# Mapping a nanobody interface on a muconolactone isomerase domain

The target was a muconolactone isomerase domain-containing protein from Pseudomonadota. Its site posed a mixed chemical problem. Helical residues A23, A27, A30 and L31 offered a greasy surface, continued by L68 and P69 in a loop, but polar and acidic groups were set among them, notably E15, D26, Q34, H62 and T63. A binder therefore had to cover the greasy surface without leaving the polar groups poorly matched.

Target sequence: MEFLVRLEFAFPDEETKNAIVAAERDAGNALQEQGVLLRIWRDPGQPANWTLWKAADATEFHTIFSGLPAFPYFRNVRIHPLASHPIDPGHQV

The binder was a nanobody whose CDR1 and CDR2 supplied most of the contacts, with a smaller share from CDR3. Residues are numbered sequentially along each chain.

Starting nanobody: EVQLVESGGGLVQTGDSLRLSCAASGSNLKYAPMAWFRQAPGKQRELVARVFFSGTAFYADFAKVRFTISRDTAKQTVYLQMSSLRPEDTAVYYCAVSYGGRDYWGQGTQVTVSS

Computed backbone of the complex, before any changes:
Amino acid sequence: MEFLVRLEFAFPDEETKNAIVAAERDAGNALQEQGVLLRIWRDPGQPANWTLWKAADATEFHTIFSGLPAFPYFRNVRIHPLASHPIDPGHQV
Amino acid sequence: EVQLVESGGGLVQTGDSLRLSCAASGSNLKYAPMAWFRQAPGKQRELVARVFFSGTAFYADFAKVRFTISRDTAKQTVYLQMSSLRPEDTAVYYCAVSYGGRDYWGQGTQVTVSS
Repeated sequence: MEFLVRLEFAFPDEETKNAIVAAERDAGNALQEQGVLLRIWRDPGQPANWTLWKAADATEFHTIFSGLPAFPYFRNVRIHPLASHPIDPGHQV
Repeated sequence: EVQLVESGGGLVQTGDSLRLSCAASGSNLKYAPMAWFRQAPGKQRELVARVFFSGTAFYADFAKVRFTISRDTAKQTVYLQMSSLRPEDTAVYYCAVSYGGRDYWGQGTQVTVSS
């Protein structure tokens, strides 16, 4: 299954932000290498990201997503599970 | 269900080293963060260290120099290497994993550091 996500960040201070952002980049890079994090975009003009994820089901996605270093600091999270489409069967699980 | 089994605790002397192990089973925990906590008598349980699936680790201030957390993803095992042990490190050490939005805990392993 694919999951389209929009989220914002809210950190309590700069020291926490710097430490967590570094760990989040390491996690994101590892997830890209494993074919789990497929795409990431900035949301223009906003402190927000769009991401496209691949997981077997919603439970696996939740386990991966809730395990991210930055998860406690996510705000305004929107998650859209996506179905396969015959025109683009690409990354469908 | 997720099960955690700690081992490696014991009675040691000041200055000794110990390696704690925690074997996890019951689910695929590849992406789950794993951690060590400790609880001394009469004190609240406190984080010692956490390791993410990427290998990135965070340490409590008291642990940064003397303790090392690591994980073996294939064995679903997390380790805590403790060096230069002190009497104040005496506590029950608990393994934890965050899986499916829940925290799971082991029964704990006792570490006692004598003078």

All structures and outcomes here are computed, not measured. Each variant was compared with the reference, the best design up to that point.

## F52V and G100E

The first variant combined F to V at position 52 in CDR2 with G to E at position 100 in CDR3. In the reference, F52 lay against the target's P69, and the backbone of G100 hydrogen-bonded to T63. The predicted effect was strongly negative, and the reference was kept. No reliable pose emerged for either new residue. The smaller V52 may have covered P69 less well, and E100 added bulk and charge where there had been no side chain; the pair cannot be separated.

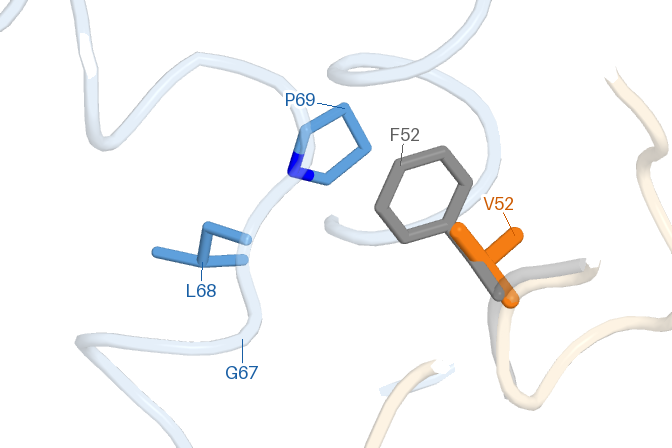
F52V near target residues G67, L68 and P69, with the old side chain in gray, the new one in orange and the target in blue, the variant laid onto the earlier design's pose. Here and below, any dashes link polar atoms that lie close in one sampled model; some don't hold up in repeat predictions, and the text doesn't count them.

## S54L and F58N

Two CDR2 mutations came next: S to L at position 54 and F to N at position 58. S54 had touched the target's D26, while F58 had rested on I20 and A23. Together their predicted effect was strongly negative, so the reference was unchanged. The new contacts could not be modelled with confidence. One plausible reason is polarity reversed twice, with a greasy side chain near an acid and an amide near greasy residues.

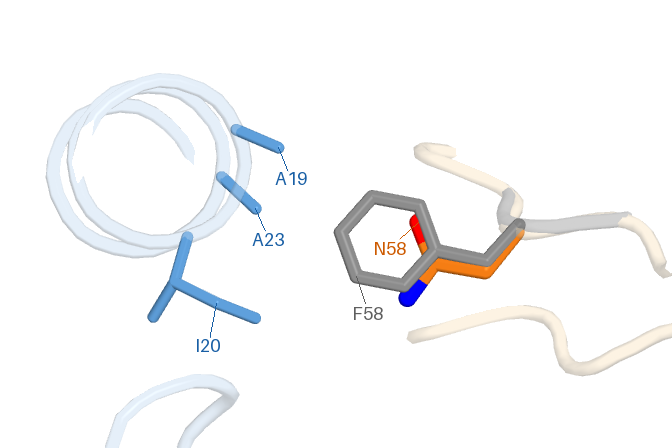
F58N near target residues A19, I20 and A23, the variant laid onto the earlier design's pose.

## F52I

Here F became I at position 52, again replacing the ring that lay against P69. The predicted effect was negative, though less severely so, and the reference stood. I52 still touched P69, but S54 lost its contact with D26, and T56 lost both its contact with A23 and its hydrogen bond to D26. The aliphatic side chain probably made a poorer substitute for the flat aromatic ring.

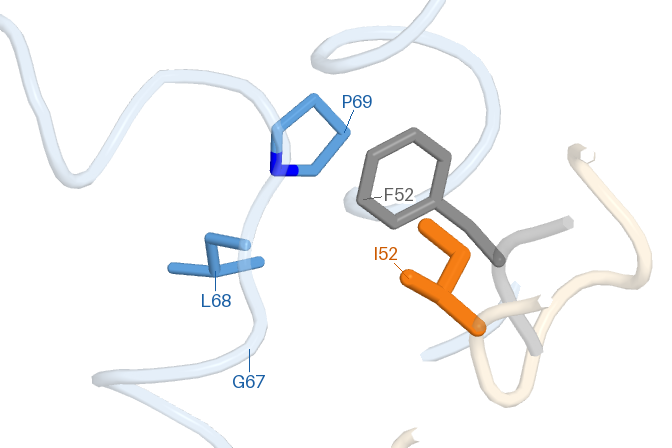
F52I near target residues G67, L68 and P69.

## S54L

This variant carried S to L at position 54 alone, at the point where the serine met D26. The predicted effect was strongly negative; the reference remained in place. No dependable pose was found for L54. Leucine is larger than serine and cannot hydrogen-bond through its side chain, which probably suited the surroundings of D26 badly.

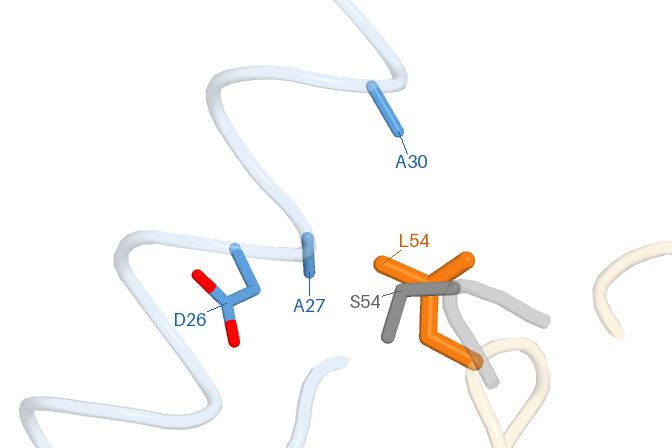
S54L near target residues D26, A27 and A30.

## F52Y

The mutation F to Y at position 52 kept the aromatic ring beside P69 and added a hydroxyl. Its predicted effect was positive, and this variant became the reference. Y52 touched A23 as well as P69. Elsewhere, F53 gained contacts with G67 and L68, and the G100 backbone gained a hydrogen bond to H62, while F58 lost I20. The broader contact of a slightly larger ring may account for the gain.

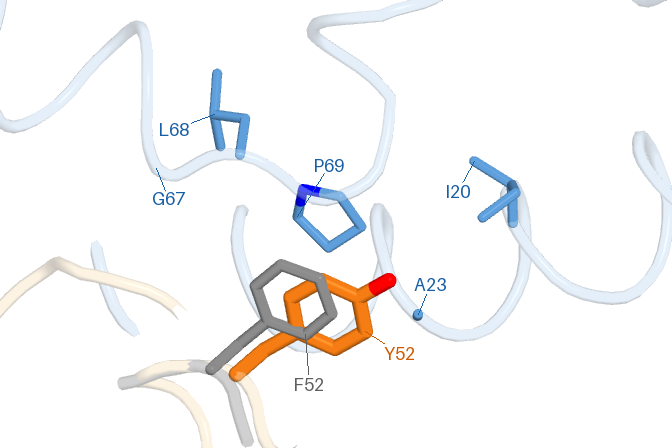
F52Y near target residues I20, A23, G67, L68 and P69.

## Y31F

In CDR1, Y became F at position 31. The tyrosine had touched the target's L31 and I64 and hydrogen-bonded to Q34. For this variant the predicted effect was strongly negative, leaving the reference as it was. F31 kept both greasy contacts and added V36, and K30 now hydrogen-bonded to Q34, but F53 lost A27, G67 and L68. Since the ring survived, the missing hydroxyl was the likely cause.

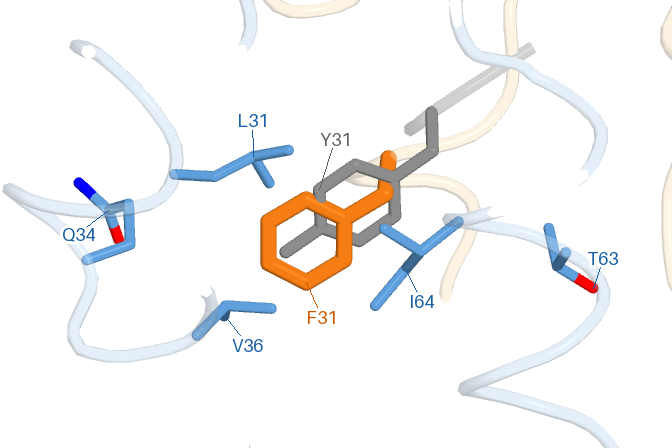
Y31F near target residues L31, Q34, V36, T63 and I64.

## Y31V

Y to V at position 31 exchanged the same tyrosine, with its contacts to L31, I64 and Q34, for a small aliphatic residue. Again the predicted effect was strongly negative, and the reference held. The model gave no trustworthy placement for V31. Valine has neither the ring nor the hydroxyl, so it probably could not replace either kind of contact.

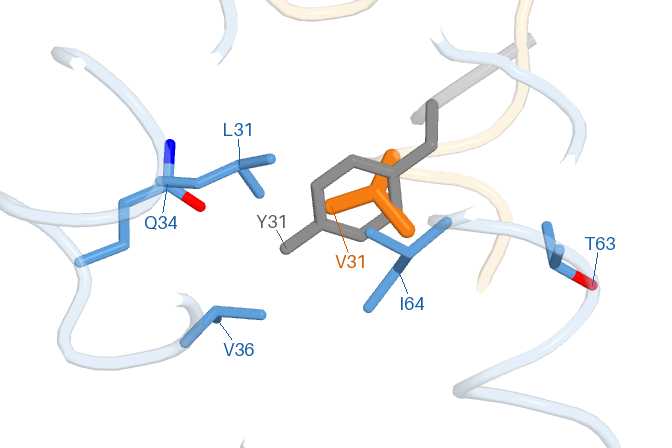
Y31V near target residues L31, Q34, V36, T63 and I64.

## S54D

At position 54, S became D. In the current reference the serine touched D26 and A27. The predicted effect was strongly negative, and the variant was not carried forward. D54 had no confidently predicted contacts. A second negative charge beside the target's D26 would be expected to cause repulsion.

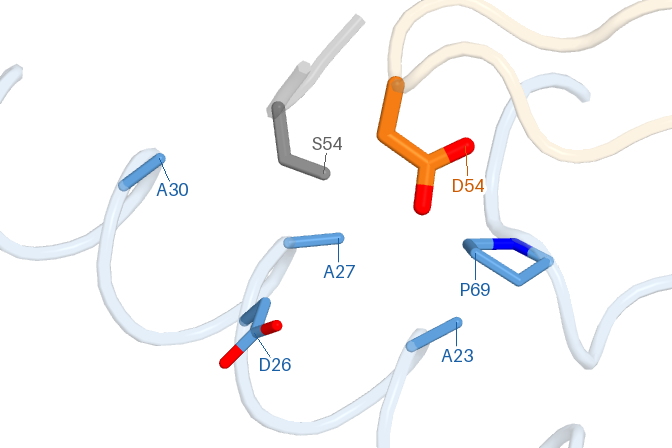
S54D near target residues A23, D26, A27, A30 and P69.

## F58I and S98N

This variant joined F to I at position 58 in CDR2 with S to N at position 98 in CDR3. F58 had touched only A19, and S98 had no steady contact with the target. The predicted effect was positive, and the pair entered the reference. Yet I58 made no lasting contact, and N98 only grazed S66. S54 lost A27, Y99 lost T63, and the framework residue D61 came near E15, a pairing of like charges. The contacts do not explain the improvement, nor can it be assigned to either mutation.

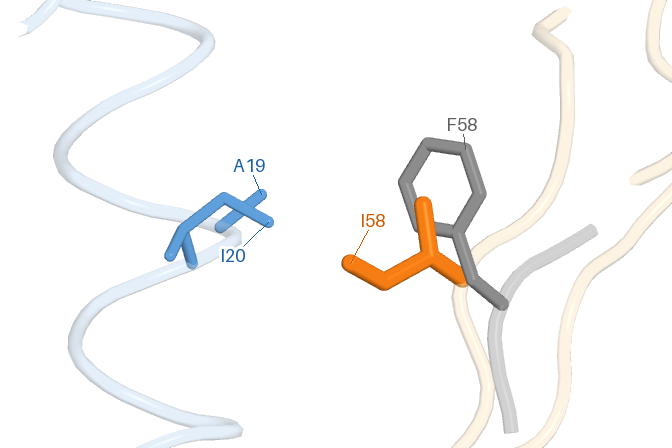
F58I near target residues A19 and I20.

## Y31H

Position 31 was changed from Y to H. In the new reference, Y31 hydrogen-bonded to Q34 and touched I64. The predicted effect was strongly negative, so the reference stayed. The binder adopted a different pose, in which H31 touched A30 and E33 and hydrogen-bonded to E33. Histidine is polar and smaller than tyrosine, and probably could not sustain the original mix of contacts.

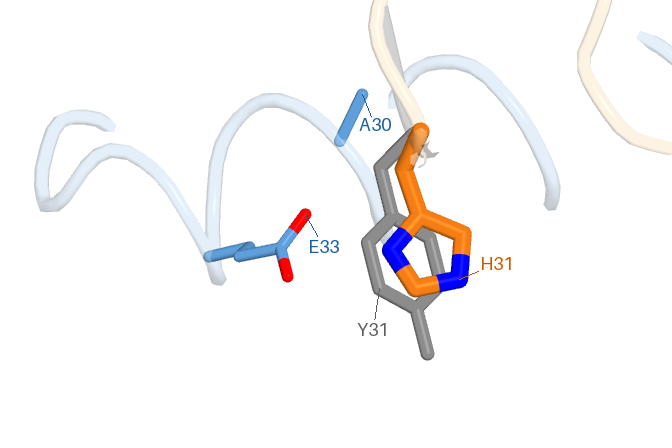
Y31H near target residues A30 and E33, with the old binder laid onto the new pose.

## Y52E and T56I

Two CDR2 residues changed together: Y to E at position 52 and T to I at position 56. Y52 had covered A23 and P69; T56 had touched A23 and hydrogen-bonded to D26. The predicted effect was strongly negative, and the reference persisted. Neither new side chain settled into a reliable position. E52 brought charge to a greasy contact, and I56 could not hydrogen-bond through its side chain; either or both may have done the harm.

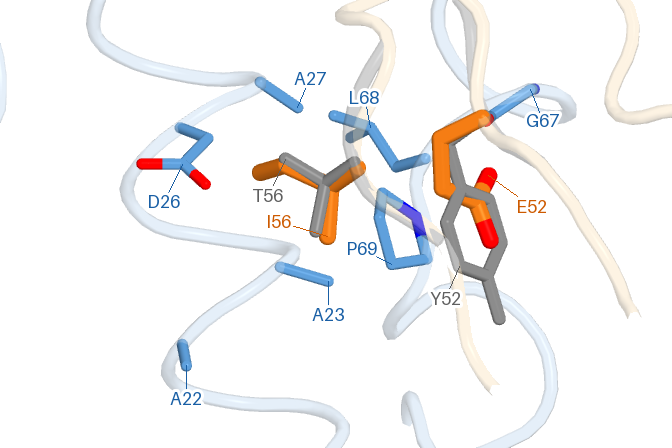
Y52E and T56I near target residues A22, A23, D26, A27, G67, L68 and P69, the variant laid onto the earlier design's pose.

## Y31I and I58V

Y to I at position 31 was paired with I to V at position 58. The tyrosine held its hydrogen bond to Q34 and its contact with I64, whereas I58 had no steady partner on the target. The predicted effect was strongly negative, and the reference did not change. Neither replacement was placed with confidence. Losing the tyrosine's ring and hydroxyl is the likelier explanation, although the variant does not isolate it.

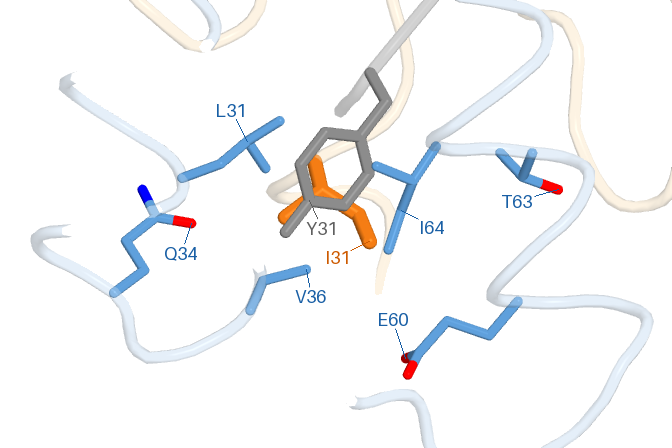
Y31I near target residues L31, Q34, V36, E60, T63 and I64.

## Y52H and S54G

This variant placed H at position 52, where Y had met A23 and P69, and G at position 54, where S had met D26. The predicted effect was strongly negative; the reference was retained. H52 still touched P69 and its side chain hydrogen-bonded to the backbone of G67, but G54 made only slight contact with A30. Y31 lost its hydrogen bond to Q34, and F53 lost A27 and G67. The new hydrogen bond evidently did not compensate, perhaps because both replacements were smaller.

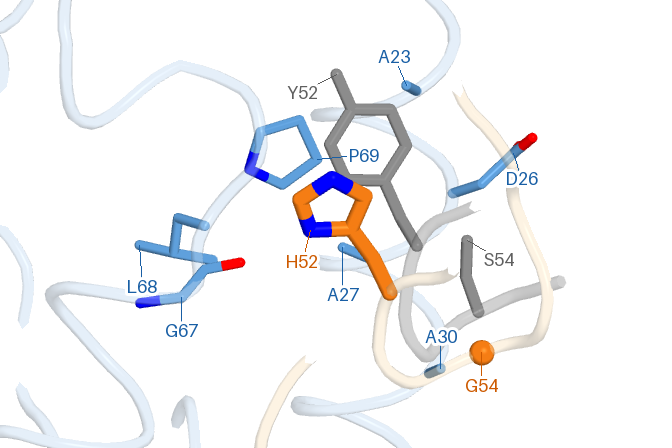
Y52H and S54G near target residues A23, D26, A27, A30, G67, L68 and P69.

## T56H

T became H at position 56, where the threonine touched A23 and hydrogen-bonded to D26. The predicted effect was neutral, and the reference was not replaced. H56 touched A22 and A23 and kept a hydrogen bond to D26. That shared ability to hydrogen-bond may explain why the exchange was tolerated.

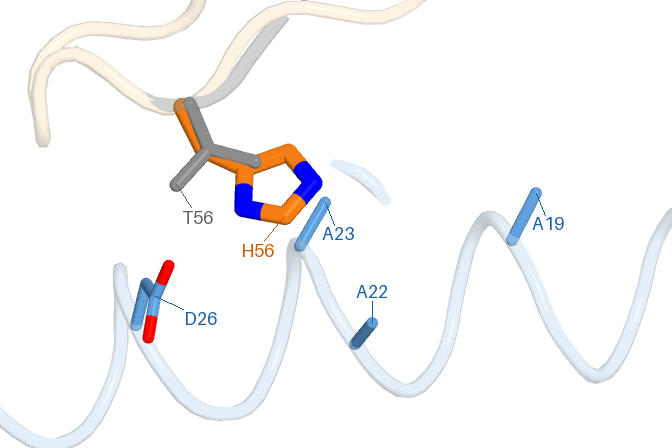
T56H near target residues A19, A22, A23 and D26.

## Y52N and Y99F

The mutations were Y to N at position 52 and, in CDR3, Y to F at position 99. Y52 covered A23 and P69; Y99 had only marginal contact with T63. The predicted effect was strongly negative, and the reference endured. No firm contacts could be assigned to N52 or F99. Replacing an aromatic ring with a small polar amide at position 52 may have been the greater loss, but the two changes were not separated.

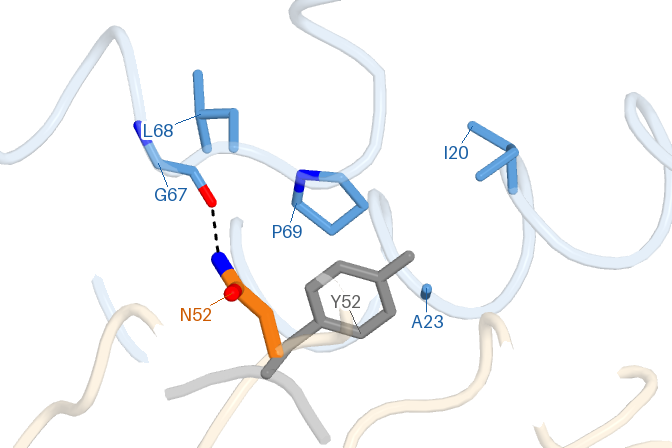
Y52N near target residues I20, A23, G67, L68 and P69.

## F53A and S54L

F to A at position 53 was combined with S to L at position 54. F53 had spanned A27, L31, G67 and L68, beside the contact between S54 and D26. The predicted effect was strongly negative, with the reference left intact. Neither residue had a reliable predicted position. Alanine removes most of the greasy surface of phenylalanine, but L54 had already proved unfavorable alone in an earlier reference, so the share due to A53 is unknown.

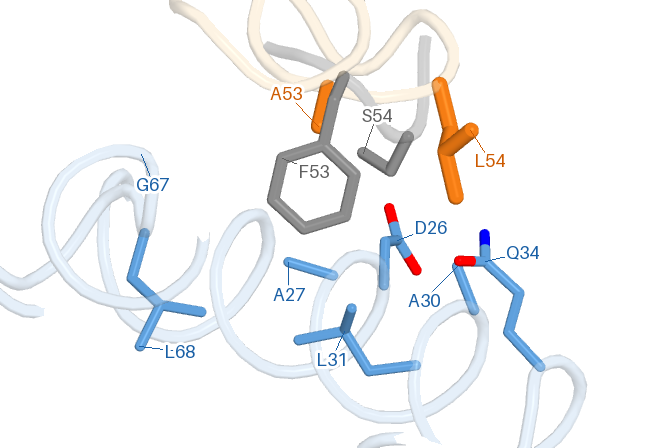
F53A and S54L near target residues D26, A27, A30, L31, Q34, G67 and L68, the variant laid onto the earlier design's pose.

## Y52F

Y to F at position 52 removed the hydroxyl but kept the ring that touched A23 and P69. The predicted effect was neutral, and the reference was kept. F52 touched the same two residues, which suggests that the ring mattered more than the hydroxyl in this background.

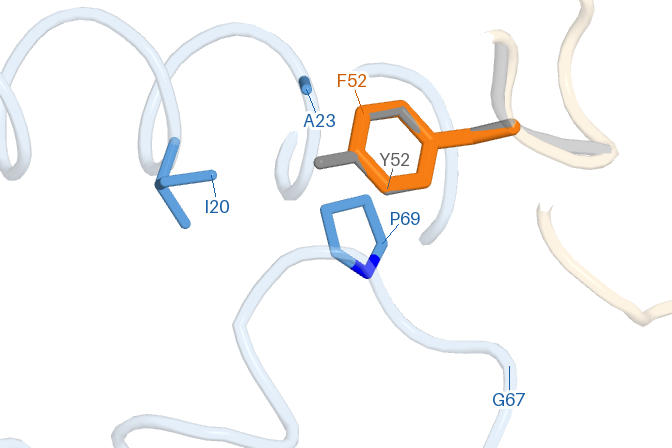
Y52F near target residues I20, A23, G67 and P69.

## The final design

The best design was the reference carrying F52Y, F58I and S98N. Its predicted improvement over the starting nanobody was large, and its interface was modelled with confidence.

Final nanobody: EVQLVESGGGLVQTGDSLRLSCAASGSNLKYAPMAWFRQAPGKQRELVARVYFSGTAIYADFAKVRFTISRDTAKQTVYLQMSSLRPEDTAVYYCAVNYGGRDYWGQGTQVTVSS

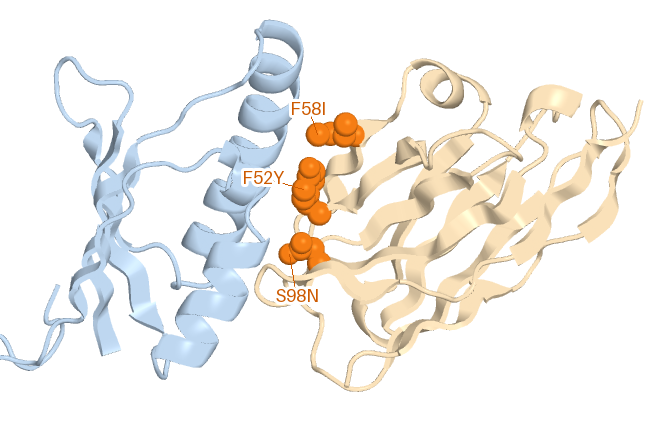
The whole final complex, with the target in pale blue, the binder in pale orange and the side chains that differ from the start as orange spheres.

## What this target wants from a binder

The predictions favor a tyrosine at position 31, which combines a greasy contact at I64 with a hydrogen bond to Q34. F, V and H each failed there alone, and I failed alongside another change. Position 52 calls for an aromatic ring over A23 and P69. Y surpassed F in the starting background, but the two were equivalent later. I was worse alone, while V, E, H and N were unfavorable only in combinations.

Near D26, position 54 favors a small, polar, uncharged serine; leucine and aspartate are best avoided, and glycine remains uncertain. Position 56 suits a side chain that can hydrogen-bond to D26, as T and H both did. F53 offers broad greasy contact with A27, L31, G67 and L68, though its importance was never isolated. The same doubt covers G100, whose backbone hydrogen-bonds to H62. I58 and N98 are favored only as a pair, for reasons the contacts do not show, and the proximity of D61 to E15 remains an untested weakness.